# Fitting a helical minibinder to a Brevibacillus DUF1798 protein

How does a small helical binder cover an oily surface while accommodating the polar groups around it? This site, on a DUF1798 domain-containing protein from Brevibacillus, spreads aromatic and aliphatic side chains across helices and strands, alongside loops and backbone groups that need hydrogen bonds from water or a partner.

Target sequence: MHYKTEFTHGKTTYHLDYGVGDTAAGVGGMTVMDHKYLTSEEIAAIREFYQTLPIDLDSSVLAVRGDFLRLIDDWQALMKENHRLREELEQAQAEMTVWKGWRDKLQARTIELYEREKKLVEALRWYADQHNYSIPHLGCAPGVMSDRGQRAQDTLKELGLDG

Starting binder, 83 residues: SKKDDEQLEKFVGFVAFIIILYKRAKKNGGDEEVEIGERFLRITLSLTAIILKKAIKKQKDKNSEAVLRAIALLFYAQRLLRQ

Backbone model:
């Protein structure tokens, strides 16, 4: 035996097909819905149904109705808090992106300063080497006399420190 | 009675709606959405079972179409919840 059941709320009608002996693996038709979360219209439909239950239901049914209405209220409070937390996460991610940019700039400046120090040390080491003050051949000037401070001048100019 | 069958038909329609929402939660949602959908479905089935029992008690020899649809839907829902 095969059944079709409809539920209408507002302008929306939901359809479900099912049958006797039907299983989770069996064929059943239903309204196709691609939403991930309960919509406000769906929550309203659920709330309206439970709010309009007949008063002549016994006390156990009324207790279940009360618990269900409280569950809806708790659900809505959680959804509001979830939205707030998502906004806070977005703000923290934006701040992290700014921090990453400053970190990258600082790292680039550190590398640049290291390379400048290396060039200065190389020039100073040349002038500290005693071989450059020795006469290499008869009739030749020492390397420091030929250089006349040129390495120092060139290094200062390259680094923009000549002035 | 006719009034009991009408009330049962309203619950059967609503149960179908809750089943559709539950199946969506299982397909697209996370664990929290599935848990909430299961709670809605179990509560709604409990209420429908009470109404169904009342209707069956008044139908001595032959169940109405509303009762048969409700029984089939309750079995269908129980299969979904066992997964």
């Amino acid at each position: 035996m095969h059944y079709k059941t409809e539920f209408t709320h507002g302008k929306t009608t939901y359809h479900l097909d099912y049958g006797v002996g039907d299983t989770a693996a069996g064929v059943g038709g239903m309204t196709v819905m691609d939403h991930k979360y309960l919509t406000s219209e769906e929550i309203a439909a659920i709330r309206e149904f439970y709010q309009t239950l007949p008063i002549d239901l016994d006390s156990s049914v009324l207790a279940v109705r009360g618990d269900f209405l409280r569950l809806i209220d708790d659900w809505q409070a959680l959804m509001k808090e979830n939205h707030r937390l998502r906004e806070e996460l977005e703000q923290a991610q934006a701040e992290m992106t700014v921090w990453k940019g400053w970190r990258d700039k600082l790292q680039a400046r550190t590398i640049e300063l290291y390379e400048r120090e290396k060039k200065l040390v190389e020039a100073l080491r040349w002038y500290a080497d005693q071989h450059n003050y020795s006469i290499p051949h008869l009739g030749c000037a020492p390397g420091v006399m030929s250089d006349r401070g040129q390495r120092a001048q060139d290094t200062l100019k390259e680094l923009g420190l000549d002035g | 009675s006719k009034k009991d069958d009408e009330q049962l038909e309203k619950f059967v329609g609503f149960v179908a709606f809750i089943i559709i929402l539950y199946k969506r939660a299982k397909k697209n949602g996370g664990d929290e959405e599935v848990e909430i959908g299961e709670r809605f479905l179990r509560i709604t089935l409990s209420l429908t079972a009470i109404i169904l029992k009342k209707a069956i008690k008044k139908q001595k020899d032959k169940n109405s179409e509303a009762v048969l649809r409700a029984i089939a839907l309750l079995f269908y829902a129980q299969r979904l919840l066992r997964q």

In the starting model, binder helix 1 lay across the target's strands and the helix bearing target Ile46 and Phe49. Helix 2 reached target Phe68, Leu71 and Trp75, while helix 3 rested against target Tyr3 and Tyr18.

All structures and binding effects here were computed, and only experiments could confirm them. Each design was made from the best one so far, called the template.

## Gly37Leu

With Gly37Leu, interaction with the target was predicted to be favoured. Glycine at this helix 2 position had no lasting contact, whereas leucine reached target Leu38. Elsewhere, binder Gln7 met target Leu57, and binder Asn28 touched target Lys36 and hydrogen-bonded to the backbone of target Asp34.

Leucine plausibly both covered a hydrophobic side chain and steadied the helix, since glycine is a poor helix former. This design became the template.

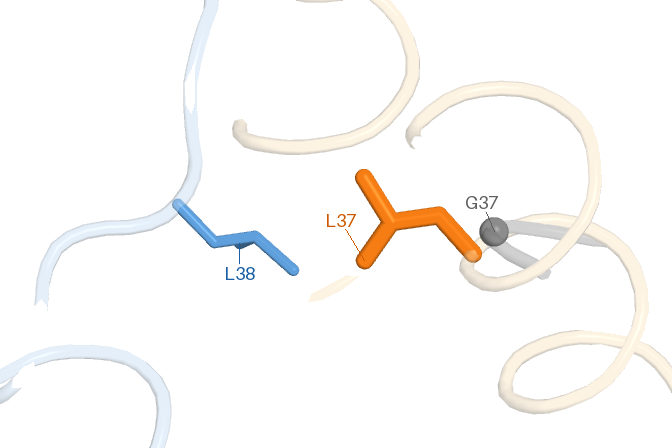
Gly37Leu beside target Leu38, with the old side chain in gray, the new one in orange and the target's residue in blue. Throughout, dashed lines are the polar contacts of just the one model drawn; the text goes by what most predictions agree on, which may be fewer bonds.

## Arg69Tyr

After Arg69Tyr, the modelled interaction was essentially undisturbed. The helix 3 arginine lay against target Tyr3, hydrogen-bonded to the backbone of target Lys4 and used its own backbone to bond to target Tyr18. Tyrosine kept only the Tyr3 contact, so either those bonds contributed little or aromatic packing compensated. The template kept arginine.

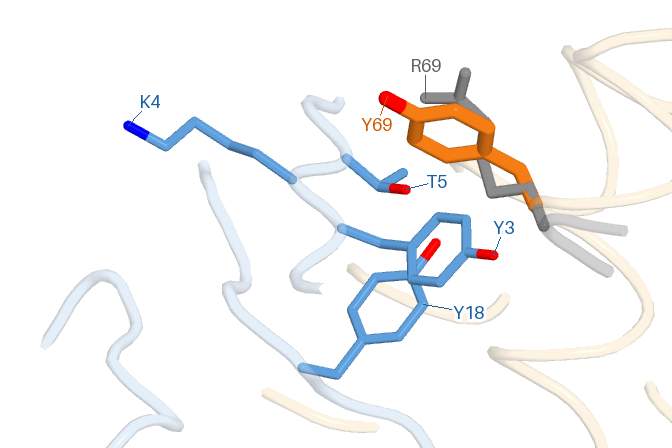
Arg69Tyr with target Tyr3, Lys4, Thr5 and Tyr18.

## Gln7Glu, Ile20Val and Leu47Phe

When the binder took on Gln7Glu, Ile20Val and Leu47Phe, its predicted engagement was impaired. Residue 7 moved from target Leu57 to Pro54 and Ile55. Valine, a carbon shorter than isoleucine, held target Leu16 and Met30 but lost Tyr14 and His15. On helix 2, phenylalanine retained target Tyr50 and Val61 but lost Val64.

A salt bridge from binder Lys3 to target Asp56 also disappeared. Thinner packing against the strand may have mattered, but no mutation was isolated, and none was kept.

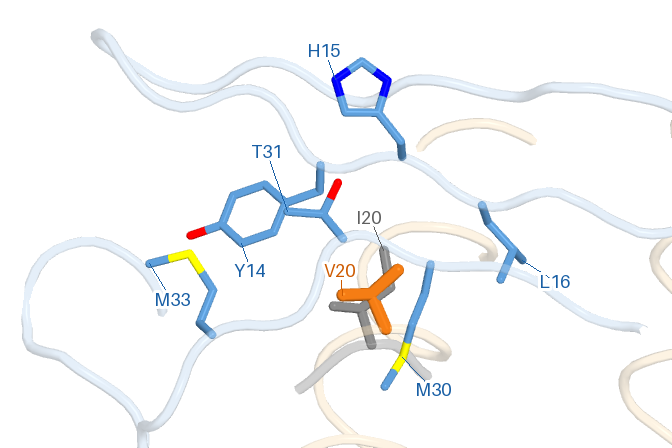
Ile20Val with target Tyr14, His15, Leu16, Met30, Thr31 and Met33.

## Arg69Met

For this binder, Arg69Met was computed to be binding-neutral. Methionine preserved the packing against target Tyr3 and the backbone-mediated bond to target Tyr18, while dropping the bond to target Lys4. Binder Ala16 also lost touch with target Thr5. As with tyrosine, the positive charge seemed dispensable, and the template stayed unchanged.

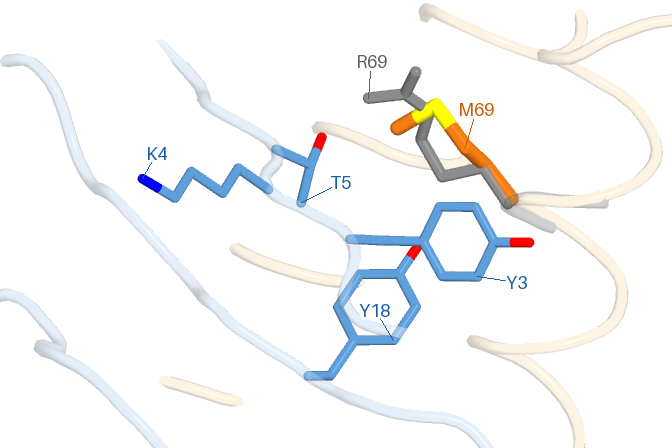
Arg69Met with target Tyr3, Lys4, Thr5 and Tyr18.

## Phe40Leu

The Phe40Leu design was predicted to perform worse than the template. From helix 2, phenylalanine spanned target Ile46, Phe68, Leu71 and Ile72. Leucine kept the first two and found target Tyr50, but no longer reached Leu71 or Ile72. Binder Ile36 lost target Leu71 too.

Both side chains are hydrophobic, which suggests that the ring's size and shape helped it bridge the target's helices. Phenylalanine stayed.

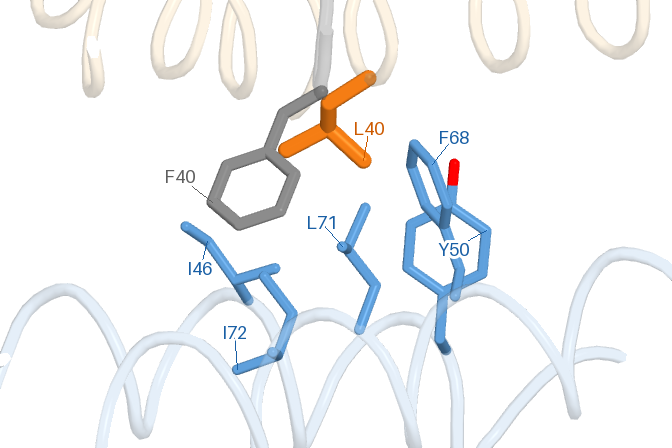
Phe40Leu among target Ile46, Tyr50, Phe68, Leu71 and Ile72.

## Ile18Leu

With Ile18Leu, the computed interaction was largely unaffected. Either isomer reached target Ile46 from helix 1, so the exact branching apparently mattered little. Contacts from binder Arg39 to target Leu71 and binder Ile50 to target Val61 lapsed without evident cost. The mutation was not carried forward.

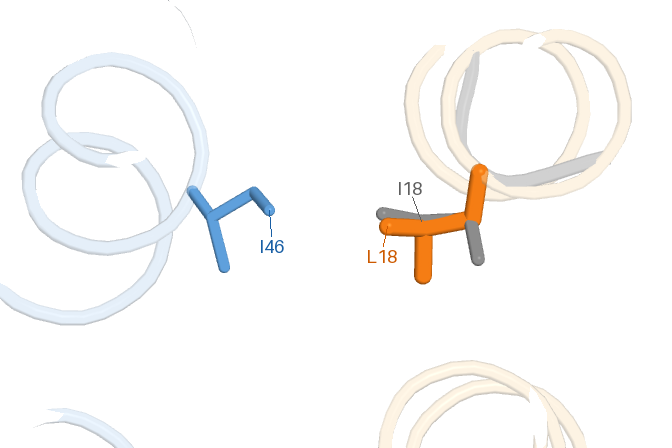
Ile18Leu next to target Ile46.

## Phe17Tyr, Glu33Met and Phe40Ile

Due to Phe17Tyr, Glu33Met and Phe40Ile together, the predicted interaction was severely undermined. Tyrosine kept target Phe7, Tyr14 and Ala45 but lost Glu42. Methionine touched target Tyr37, Leu38 and Trp75, as glutamate had. Isoleucine held only target Phe68, giving up Ile46, Leu71 and Ile72.

That retreat echoed Phe40Leu, although the added hydroxyl and the removed charge could also have contributed. All three mutations were dropped.

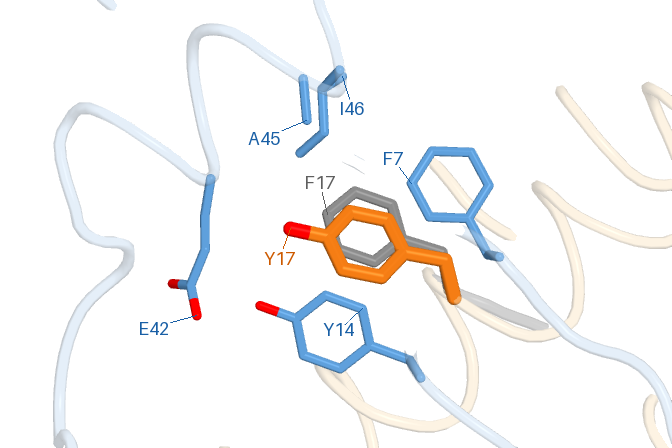
Phe17Tyr with target Phe7, Tyr14, Glu42, Ala45 and Ile46.

## Leu73Ile

When the binder took on Leu73Ile, its modelled engagement was preserved. Both helix 3 side chains rested on target Tyr18, presumably offering the ring a similar aliphatic surface. The template retained leucine.

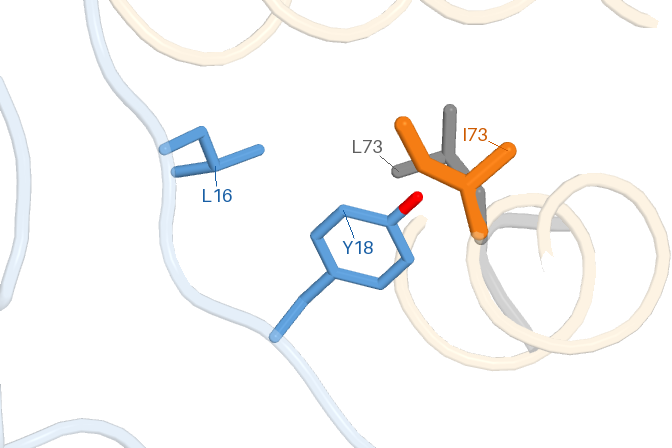
Leu73Ile near target Leu16 and Tyr18.

## Phe17Met

Phe17Met was predicted to be neutral for binding. Methionine maintained the helix 1 contacts with target Phe7, Tyr14 and Ala45, losing only Glu42. A flexible, sulfur-containing chain often fits well against aromatic rings, which may explain why it could replace one here. The template did not change.

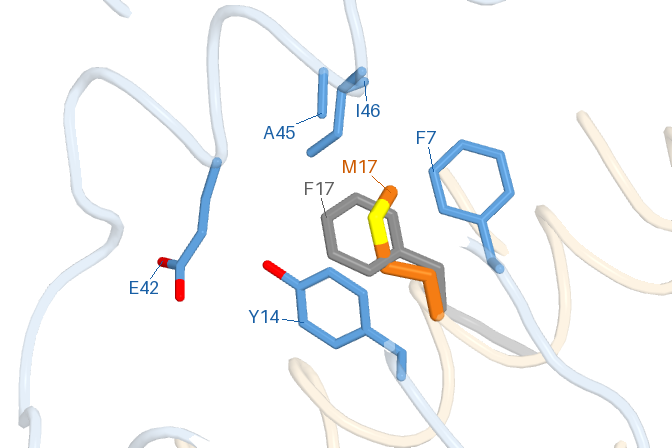
Phe17Met with target Phe7, Tyr14, Glu42, Ala45 and Ile46.

## Ala16Asn

Against the target, the Ala16Asn design performed far worse than the template in the predictions. Alanine's methyl group sat against target Thr5 and Leu16 on the strands. Asparagine kept both contacts and added a hydrogen bond to the backbone of target Leu16. Farther along helix 1, binder Lys23 lost target Met30, and binder Arg24 stopped packing against target Met33.

The local contacts alone did not explain so large a drop. Possibly the amide crowded a tight space, or its new bond failed to repay the cost of shedding water. Alanine stayed.

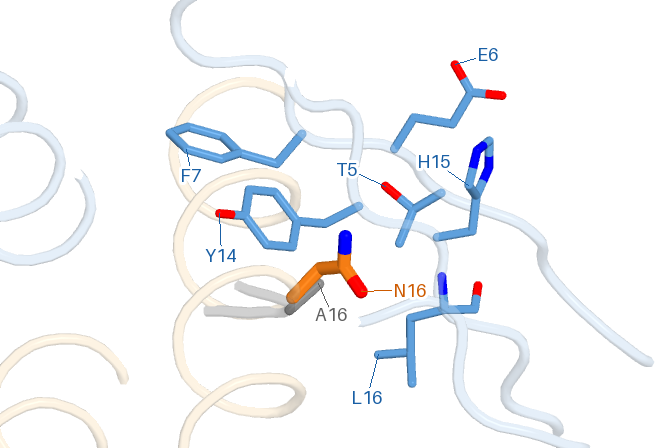
Ala16Asn with target strand residues including Thr5, Phe7, Tyr14 and Leu16.

## Arg24Ser, Ile43Ser and Arg69Lys

With Arg24Ser, Ile43Ser and Arg69Lys, interaction was predicted to be favoured. Binder Arg24 had touched target Met33 and His35, hydrogen-bonded to target His35 and Tyr37, and formed a salt bridge with target Glu42. Serine replaced all this with a bond to the backbone of target Met33. Nearby, binder Ile20 gained target Thr31, and binder Leu21 and Asn28 gained target Met33.

On helix 2, Ser43 kept isoleucine's contact with target Phe68 and added a hydrogen bond to target Tyr50. Binder Lys69 reproduced arginine's contacts.

Perhaps the smaller residue 24 let the target loop settle closer while Ser43 satisfied a tyrosine hydroxyl, but the credit belonged to the combination. All three entered the template alongside Gly37Leu.

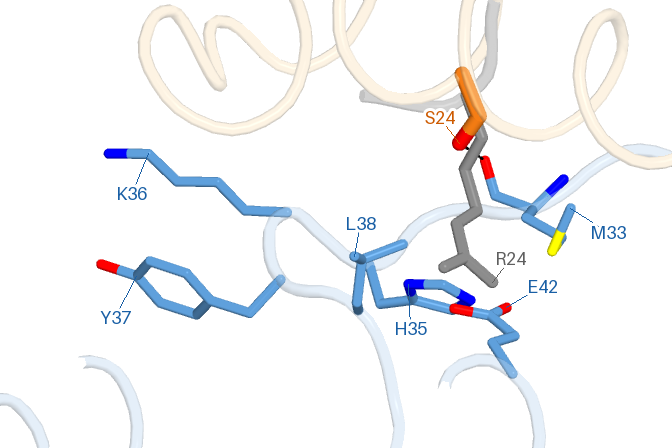
Arg24Ser with target Met33, His35, Lys36, Tyr37, Leu38 and Glu42.

## Ile50Tyr, Lys69Tyr and Tyr76Ile

Due to Ile50Tyr, Lys69Tyr and Tyr76Ile, the computed interaction was greatly undermined. In the template, binder Ile50 met target Leu57 and Asp58, Lys69 engaged target Tyr3, Lys4 and Tyr18, and Tyr76 lay against target Tyr18 and Thr23.

The new design could not be placed reliably, so its contacts were unknown. Tyrosine at 69 had been tolerated on an earlier template, which cast suspicion on the other mutations or the combination. None was kept.

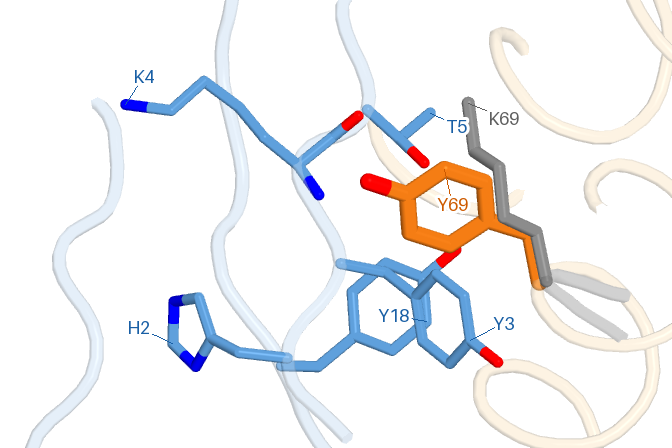
Lys69Tyr, with the variant laid onto the earlier design's pose, near target His2, Tyr3, Lys4, Thr5 and Tyr18.

## Ile36Ser

Once the binder took on Ile36Ser, its expected engagement was impaired. The helix 2 isoleucine bridged target Leu71 and Trp75, whereas serine reached only Trp75. Neighbouring binder residues Glu32 and Arg39 also lost target Trp75 and Leu71, respectively.

A small polar group probably covered this oily patch poorly, and a new hydrogen bond from binder Thr44 to target Tyr50 did not make up for it. Isoleucine stayed.

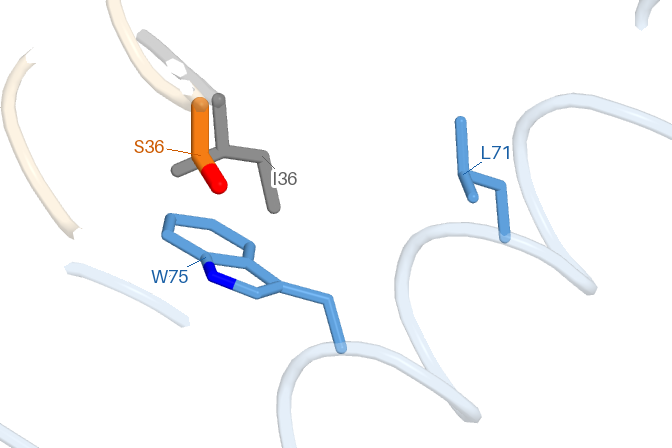
Ile36Ser beside target Leu71 and Trp75.

## Ile36Thr, Leu68Gly and Arg79Glu

Together, Ile36Thr, Leu68Gly and Arg79Glu were predicted to hinder binding. Threonine, like serine, kept target Trp75 but lost Leu71. On helix 3, glycine only grazed target Tyr3, where leucine had packed, and glutamate lost arginine's faint contact with target Gly21 and Asp22. The bond from binder Ser43 to target Tyr50 also went.

Lost coverage at 36 fitted the previous result, though glycine might have loosened the helix and glutamate might have been repelled by target Asp22. The template stood.

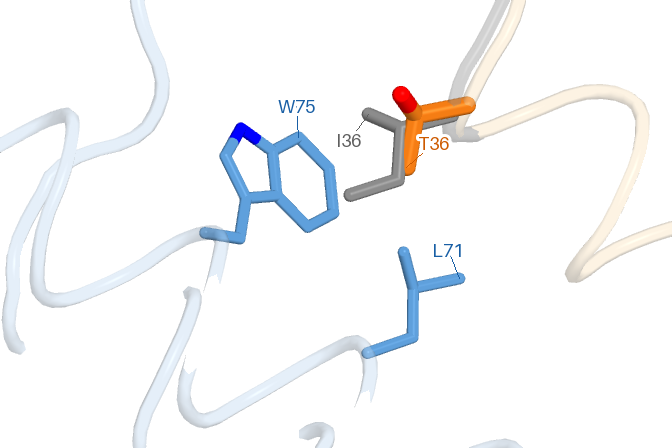
Ile36Thr beside target Leu71 and Trp75.

## Val12Thr, Glu33Met and Lys69Leu

The design with Val12Thr, Glu33Met and Lys69Leu was computed to perform far worse than the template. The binder shifted on the target, and none of the new residues found a stable partner. Previously, Val12 had touched target Thr5, Glu33 had met target Tyr37 and Trp75, and Lys69 had engaged target Tyr3, Lys4 and Tyr18.

With a mutation in every helix, the cause of the shift was unclear. Glu33Met had now appeared in two large setbacks, but never alone. The set was discarded.

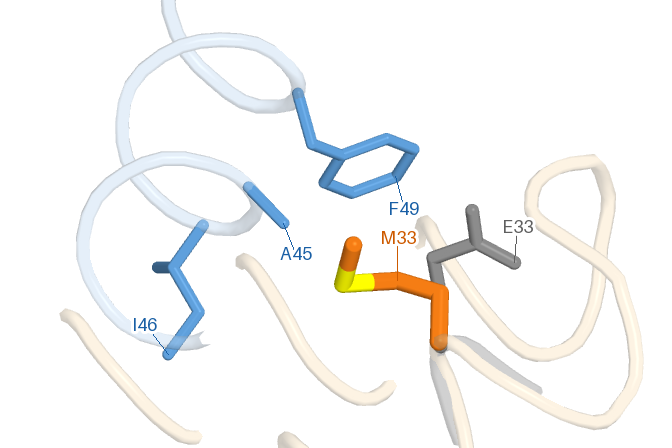
Glu33Met, with the old binder laid onto the new pose, near target Ala45, Ile46 and Phe49.

## Leu21Pro

With Leu21Pro, interaction was predicted to be strongly disfavoured. Leucine had nestled against target Met33 and Glu42, and no trustworthy bound arrangement emerged for the mutant. Proline lacks the amide hydrogen needed for helical hydrogen bonding, so it likely distorted helix 1 and its long binding face. Leucine was retained.

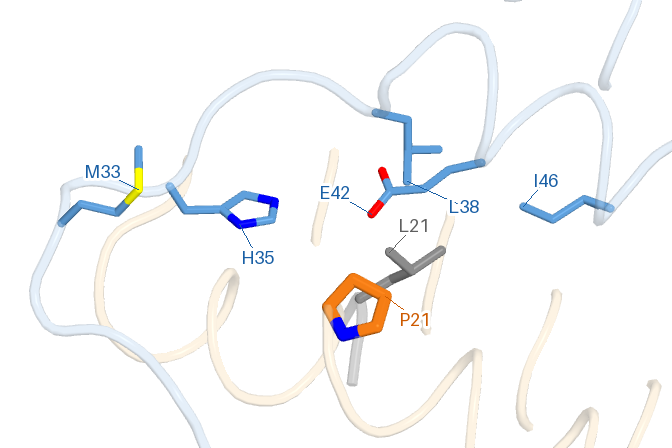
Leu21Pro with target Met33, His35, Leu38, Glu42 and Ile46.

## Lys23Leu

After Lys23Leu, the modelled interaction was about the same. Both helix 1 residues leaned on target Met30, suggesting that lysine contributed through its hydrocarbon stem more than its charge. Binder Leu68 lost target Tyr3 without apparent penalty. The template kept lysine.

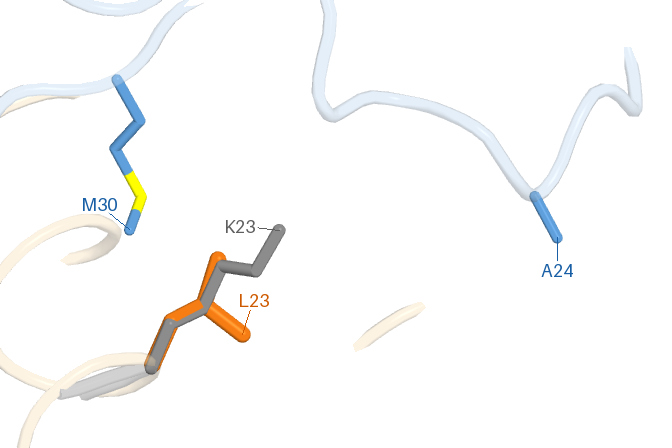
Lys23Leu near target Ala24 and Met30.

## Phe17Gln, Ile36Phe and Ala72Gly

When the binder took on Phe17Gln, Ile36Phe and Ala72Gly, its predicted engagement was severely impaired. Binder Phe17 had contacted target Phe7, Tyr14, Glu42 and Ala45, Ile36 had covered target Leu71 and Trp75, and Ala72 had sat against target Tyr3 and Tyr18.

The new placement was too uncertain to read contacts from. Polarity at 17, bulk at 36 and flexibility at 72 were all possible causes, and none of the mutations was adopted.

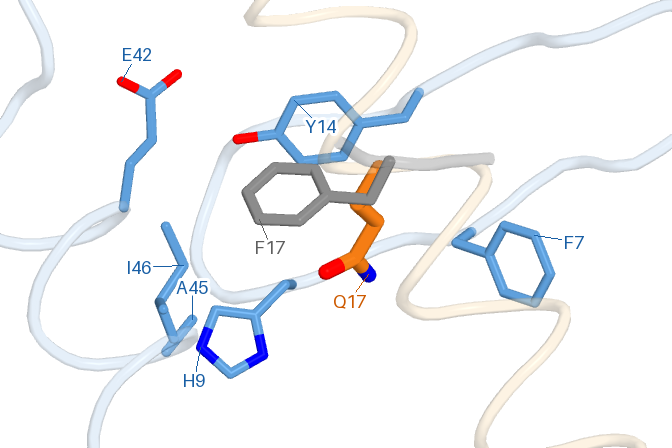
Phe17Gln with target Phe7, His9, Tyr14, Glu42, Ala45 and Ile46.

## The resulting binder

The best design carried Arg24Ser, Gly37Leu, Ile43Ser and Arg69Lys. It was predicted to bind far better than the starting binder, with a confidently modelled interface.

Final sequence: SKKDDEQLEKFVGFVAFIIILYKSAKKNGGDEEVEILERFLRSTLSLTAIILKKAIKKQKDKNSEAVLKAIALLFYAQRLLRQ

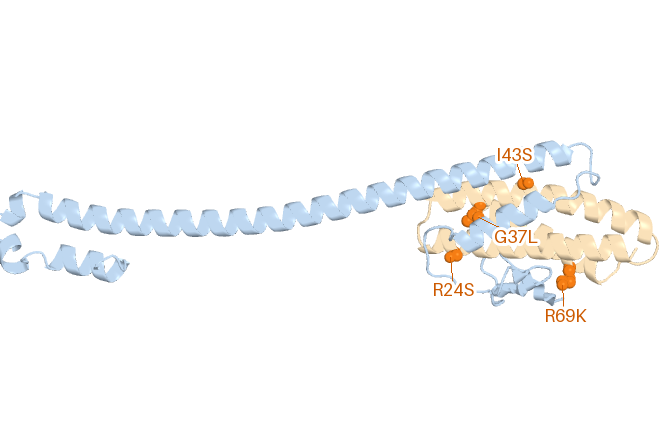
The final complex, with the target in pale blue, the binder in pale orange and side chains that differ from the start as orange spheres.

## What this target wants from a binder

The predictions favoured well-fitted hydrophobic side chains on helix 2: Phe40 bridging the target's helices, Ile36 covering target Leu71 and Trp75, and Leu37 reaching target Leu38.

On helix 1, they favoured a small Ala16 against the strands, phenylalanine or methionine at 17, and leucine over proline at 21. Binder Ile20 made broad contacts but was never changed alone, while Phe11 and Phe14 packed around target Phe49 and went untested. Binder positions 18, 23, 69 and 73 tolerated single replacements that preserved their packing. Serines at 24 and 43, bonding to the target's Met33 backbone and Tyr50, were favoured as a set with Lys69.

The predictions argued against shrinking binder residue 40, putting polar groups at 16 or 36, or interrupting helix 1 with proline. An added hydrogen bond was no guarantee of improvement, and the favoured designs kept the target's hydrophobic patches covered.